The binder, an antibody Fv, covered a mostly helical surface of a cytidylate kinase-like family protein from Chloroflexota, where charged side chains mingled with hydrophobic patches and a short strand. All structures and effects described here came from computation, and none was confirmed by experiment.

Target: MSAVTVSRQVSSHGDELAALVAQRLGWRLVSRELINQAAREAGVPEVALAEMDELGLLNIRPSARGWRAYRMQVERILHNLADEGNVVIVGRGGQVVLRTRPDVLHVRVVAPLEMRLSWLQQERGLSREAAVAHLEASCRTRARYIRRSYHVDVNDPALYHLVINTGLLSFEQAANLIIQALREIGGL

Starting binder: VH: EVQLVESGGGLVQPGGSLRLSCAASGFILKFKAMHWVRQAPGKGLEWVASILPFVGITYYADSVKGRFTISADTSKNTAYLQMNSLRAEDTAVYYCARDNYDLFFTSDALAYWGQGTLVTVSS VL: DIQMTQSPSSLSASVGDRVTITCRASQSLIISVAWYQQKPGKAPKLLIYSSSSLQSGVPSRFSGSRSGTDFTLTISSLQPEDFATYYCQQENYLTQTFGQGTKVEIK

H: and L: mark the binder's heavy and light chains, and residues without a prefix belong to the target. Numbering runs sequentially along each chain. Each candidate was built from, and compared with, the best design so far, the incumbent.

The first candidate was H:I28T/H:Y59L/H:D102W. H:I28 had rested against Q122 and H:Y59 against Q23, while H:D102 formed a salt bridge with R124. With these swaps, the modelled binder appeared to bind about as tightly, so the starting design stayed. Leucine still reached Q23, threonine only grazed Q122, and tryptophan found no steady partner, suggesting that the salt bridge was dispensable.

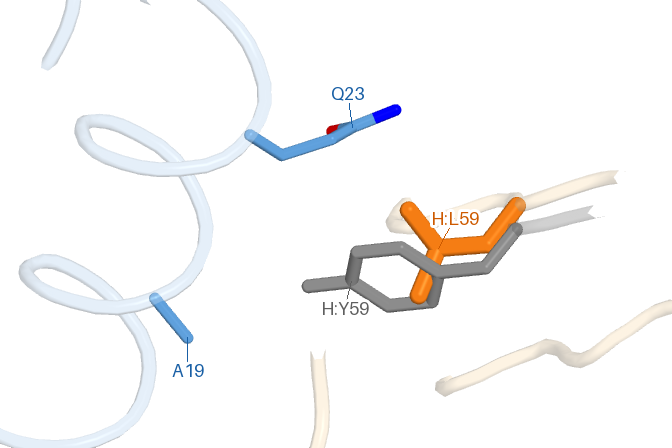
H:Y59L beside A19 and Q23, with the old side chain gray, the new one orange and target residues blue. Dashes in these pictures mark polar contacts in a single prediction; only those that persist from model to model count as bonds in the text.

Next came H:T106L/L:I30M/L:S52V. H:T106 had hydrogen-bonded to E33, L:I30 had bonded to R28 through its backbone while nestling among L34, A38, I77 and L81, and L:S52 had brushed Q37 and R40. Introduced together, the swaps compromised predicted affinity. Both hydrogen bonds disappeared, methionine shifted away from A38 and L81, and valine lost touch. Either missing bond could have mattered.

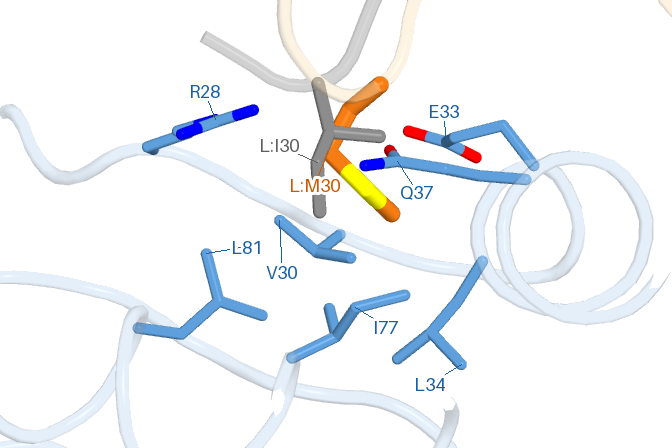
L:I30M among R28, V30, L34, I77 and L81.

In H:K30R/H:I57V/L:L94Q, the lysine had lacked a steady partner, the isoleucine had lain against A19, L20 and Q23, and the leucine had skimmed A19 and L29. What these swaps did, basically, was boost predicted binding, and the candidate became the incumbent. Arginine grazed Q122, valine kept L20 and Q23, and glutamine hydrogen-bonded to the backbone of W27 and L29. An amide can satisfy exposed backbone as leucine cannot, a plausible though unisolated source of the gain. Much of CDR-H3 no longer held steady contacts.

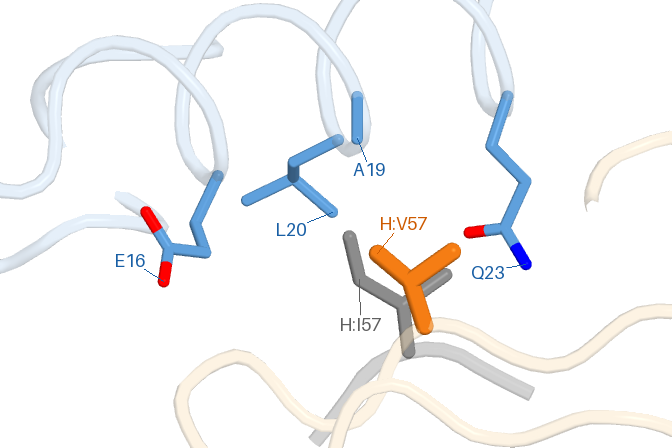
H:I57V with E16, A19, L20 and Q23.

H:Y101S/H:F105P/L:S50R replaced two now unengaged aromatics and a serine with a backbone hydrogen bond to Q37. In this binder, the swaps did not appreciably alter predicted binding, and they were set aside. Proline met E33 and M52, arginine traded Q37 for M52, and CDR-H3 gained backbone bonds to R124. Gains and losses may have cancelled.

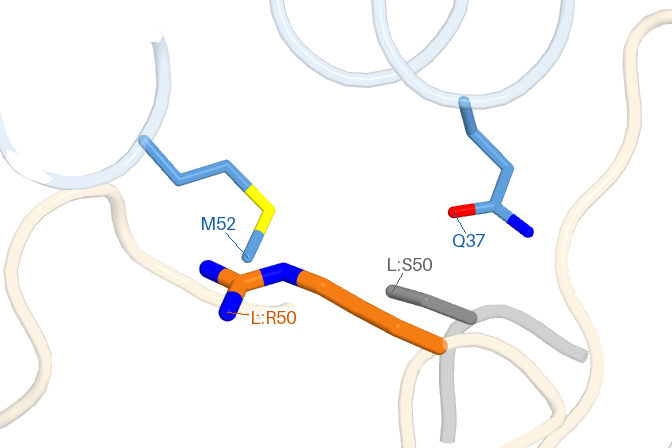
L:S50R with Q37 and M52.

Then came H:F54S/H:V55K/L:S32M. H:F54 had sat against H13, W119 and F171, H:V55 against E16 and F171, and L:S32 at the edge of L34 and Q37. Carrying these swaps, the binder was severely impaired in predicted binding. It could not be placed reliably, so its contacts were unknown. Making both hydrophobic neighbors of F171 polar was a likely cause.

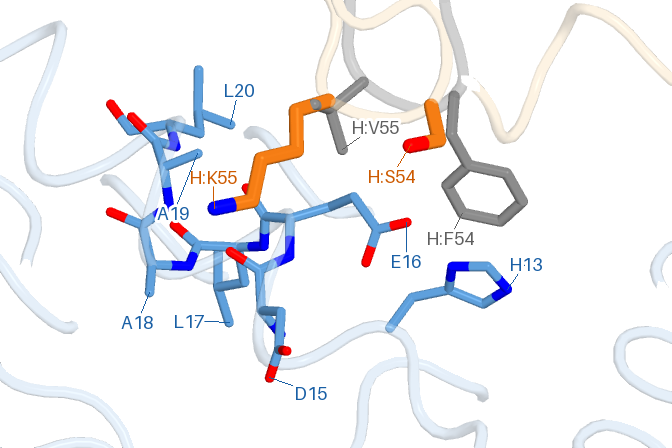
H:V55K and H:F54S laid onto the earlier design's pose, near H13, E16 and L20.

H:F31S/H:V55L/L:L29E changed the ring spanning H13, W119, Q122 and E123, the same valine, and a leucine touching R28. Predicted affinity was heavily compromised, again without a trustworthy pose. Losing the broad aromatic contact could explain this, but so could crowding at H:V55, which changed in both unplaced candidates.

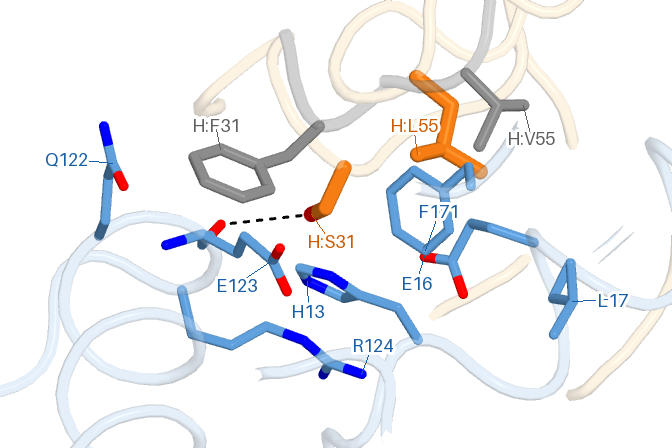
H:V55L and H:F31S near H13, E16, Q122, E123 and F171.

H:F54Y/H:F105W/L:S51T altered the ring beside W119, the idle H:F105, and a serine skimming Q37 and E41. With these swaps, the modelled binder appeared to bind less tightly. Tyrosine hydrogen-bonded to H13 but left W119, and H:F31 lost H13. Tryptophan reached M52 and threonine bonded to E41. The extra hydroxyl may have disturbed the aromatic cluster at a cost these additions could not repay.

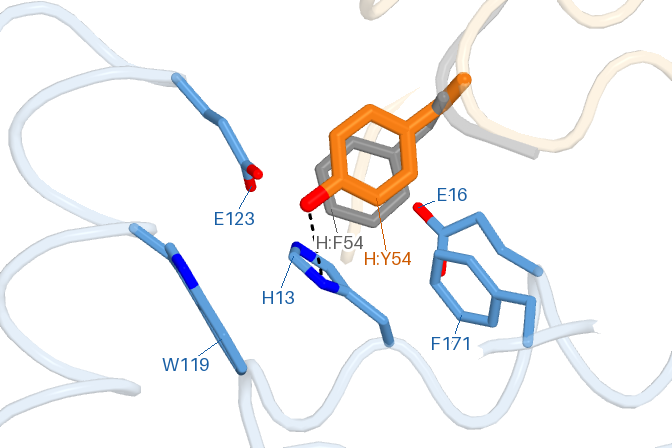
H:F54Y with H13, E16, W119, E123 and F171.

Before H:T58L/H:Y59W/H:Y101R, H:T58 had bonded to Q23 through its backbone, H:Y59 had brushed A19 and Q23, and H:Y101 had been free. The swaps gave a predicted affinity that was conserved, and the incumbent remained. Tryptophan leaned on A19 and Q23, arginine stayed unpaired, and leucine kept the backbone bond, which evidently needed no particular side chain.

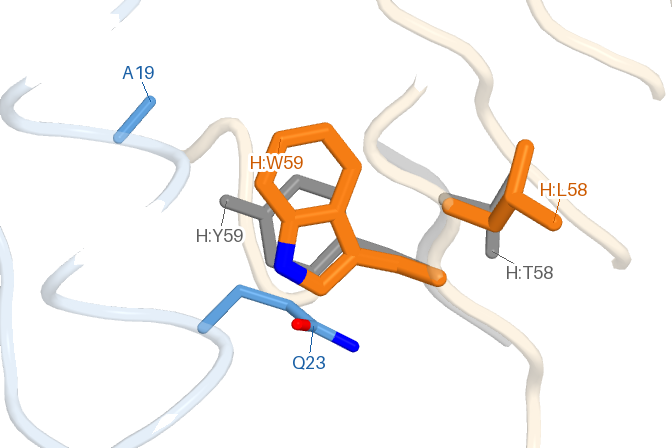
H:Y59W and H:T58L beside A19 and Q23.

H:L103E/H:F104L/H:F105L rewrote a stretch of CDR-H3 with no stable target contact. It basically left predicted binding as it was and was not kept. Glutamate only grazed R124, and H:L104 only M52 and D53, suggesting that the loop tip contributed little.

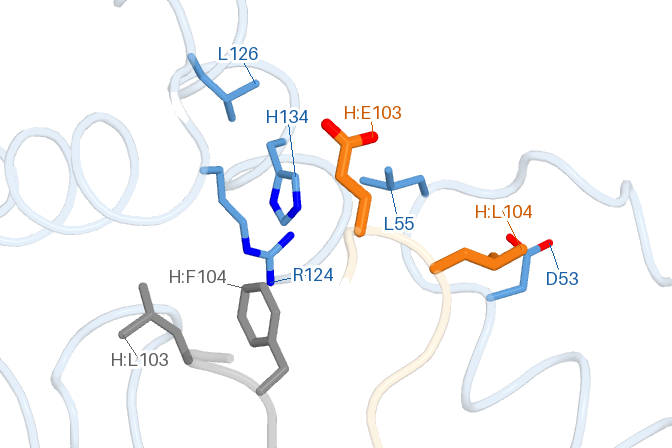
H:F104L and H:L103E near D53, L55 and R124, with the old binder laid onto the new pose.

H:F54W/H:F105Y/H:T106N revisited the ring against H13, W119 and F171, the unengaged H:F105, and a threonine now only brushing E33. In this binder, the swaps sharply reduced predicted binding. Yet tryptophan kept the old partners and added E16, while asparagine bonded to E33 and R124 and tyrosine stayed free. The contacts did not explain the loss, though a bulkier ring may have strained the fit.

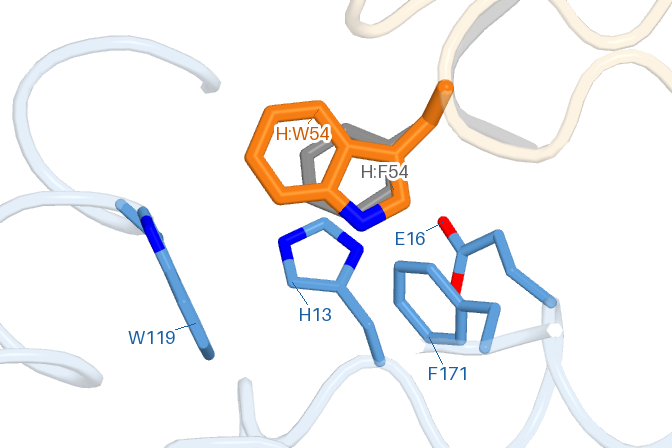
H:F54W with H13, E16, W119 and F171.

H:F104N/H:F105L/L:S52Y replaced two free phenylalanines and a serine skimming Q37 and R40. Carrying it, the binder was essentially unchanged in predicted binding, so the incumbent held. Asparagine bonded to D53 and the backbone of E54 and L55, leucine met M52, and tyrosine met R40, while L:S50 lost Q37. Hydrogen bonds at an exposed edge may merely have replaced bonds to water.

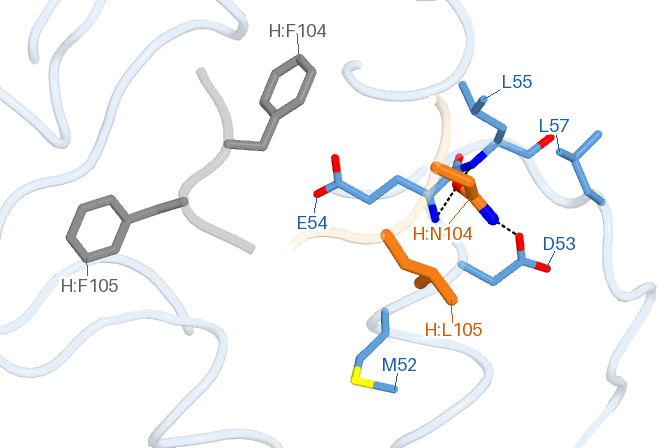
H:F104N and H:F105L near M52, D53, E54, L55 and L57, with the old binder laid onto the new pose.

H:Y101E/H:F105R/L:I30V charged two unengaged positions and shortened the isoleucine among L34, A38, I77 and L81. Predicted affinity was about unaltered, and nothing was carried forward. The new charges found no firm partners. Valine gave up I77 and L81 but, unlike the earlier methionine, retained A38 and the R28 backbone bond, perhaps the more important contacts.

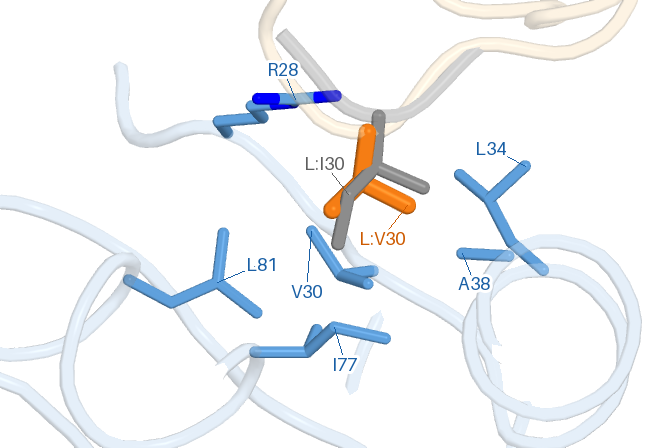
L:I30V among R28, L34, A38, I77 and L81.

In H:I28E/H:Y101K/L:Y93F, the isoleucine had touched Q122, the heavy-chain tyrosine nothing steadily, and the light-chain tyrosine L29. With these swaps, the modelled binder appeared to bind more tightly and became the incumbent. Glutamate just brushed Q122, and the other new residues had no steady partner. However, H:L52 and H:F54 now met E16, and H:Y59 regained Q23. The benefit may have come indirectly, through a better-seated CDR-H2.

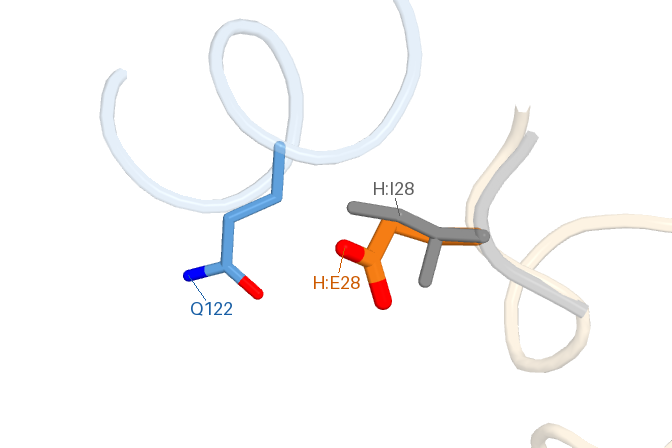
H:I28E beside Q122.

Next was H:K32R/L:L29F/L:S53G, whose old residues had grazed E123, rested against E84 and skimmed R40, respectively. The swaps conserved predicted affinity and were not adopted. Arginine formed a salt bridge with E123, phenylalanine spread over N80, L81 and E84 with a backbone bond to R28, and glycine lost contact. These richer contacts brought no evident net benefit.

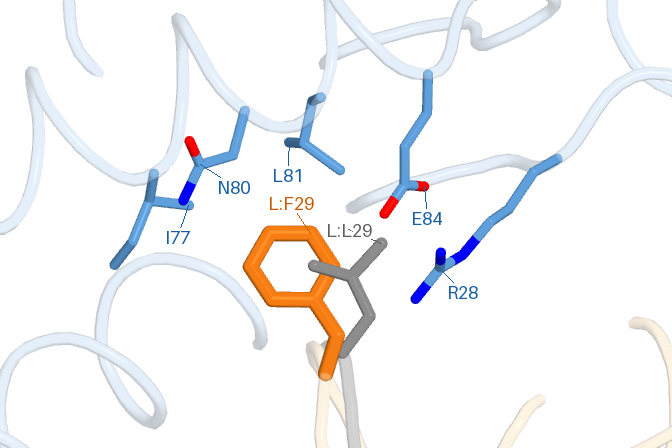
L:L29F with R28, I77, N80, L81 and E84.

H:E28Q/H:D102S/L:S52V changed residues that had brushed Q122, bonded through the backbone to R124, and brushed R40. It left predicted binding basically as it was, and the incumbent stayed. Glutamine bonded to the Q122 backbone, while serine and valine only skimmed R124 and R40. Neither negative charge seemed essential.

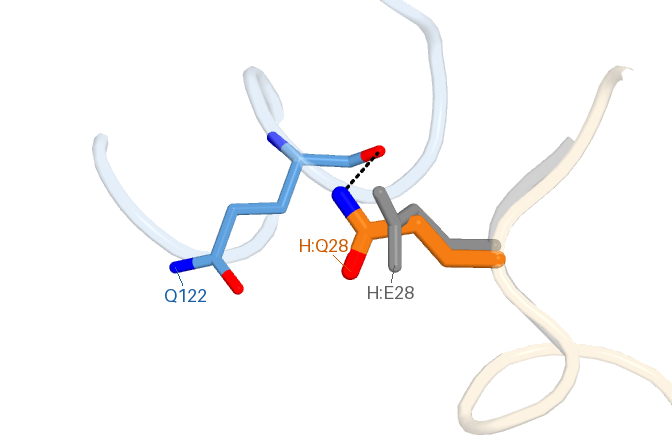
H:E28Q beside Q122.

In H:F54N/H:T58D/L:I31V, the ring had touched H13, E16, W119 and F171, the threonine backbone had bonded to Q23, and the isoleucine had grazed R28, L34 and E41. These swaps did not noticeably alter predicted binding and were not kept. Asparagine hydrogen-bonded to H13 and E16 while still touching F171, aspartate added a bond to Q23, and valine remained peripheral. Well-placed polar contacts apparently could compensate for the ring.

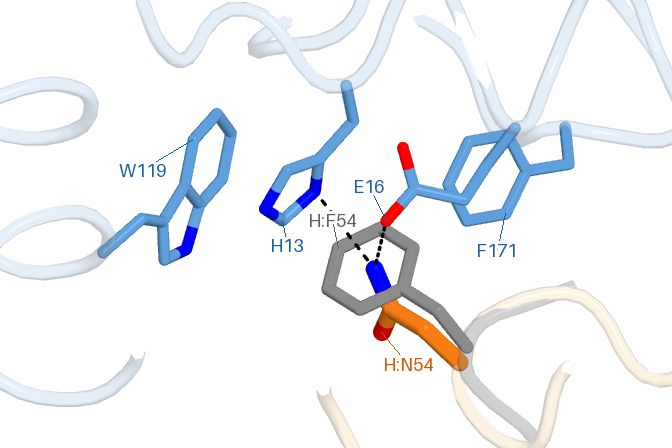
H:F54N with H13, E16, W119 and F171.

The best design overall therefore combined H:K30R/H:I57V/L:L94Q with H:I28E/H:Y101K/L:Y93F. It had a confidently modelled interface and was predicted to bind far better than the start.

Final binder: VH: EVQLVESGGGLVQPGGSLRLSCAASGFELRFKAMHWVRQAPGKGLEWVASILPFVGVTYYADSVKGRFTISADTSKNTAYLQMNSLRAEDTAVYYCARDNKDLFFTSDALAYWGQGTLVTVSS VL: DIQMTQSPSSLSASVGDRVTITCRASQSLIISVAWYQQKPGKAPKLLIYSSSSLQSGVPSRFSGSRSGTDFTLTISSLQPEDFATYYCQQENFQTQTFGQGTKVEIK

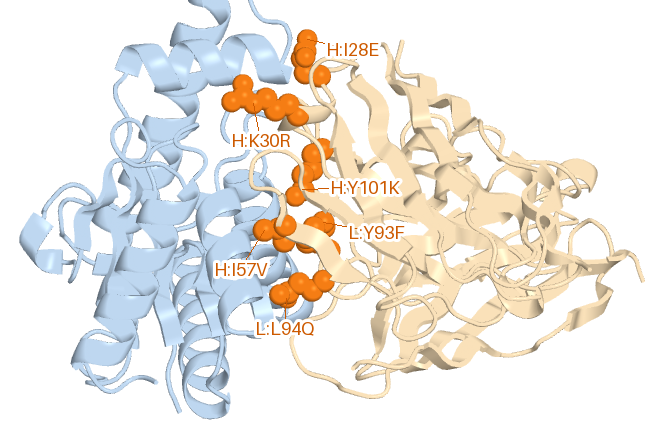
The whole final complex, with the target pale blue, the binder pale orange and side chains that differ from the start as orange spheres.

Although swaps were only tested in groups, the predictions favored a close fit around H13, E16, W119 and F171: phenylalanine at H:F31, a compact hydrophobe at H:V55, and phenylalanine at H:F54, or asparagine alongside the other swaps tested with it. Nearby, they favored H:V57 against L20 and Q23 and a backbone bond from H:T58. On the light chain, they favored a beta-branched hydrophobe at L:I30 and an amide at L:Q94 facing the W27 and L29 backbone.

They argued against larger rings at H:F54 or methionine at L:I30, and for caution in replacing H:F31, H:V55 or H:T106. CDR-H3 positions 101 to 105 tolerated varied chemistry, and extra contacts there or at the rim did not reliably improve predicted binding.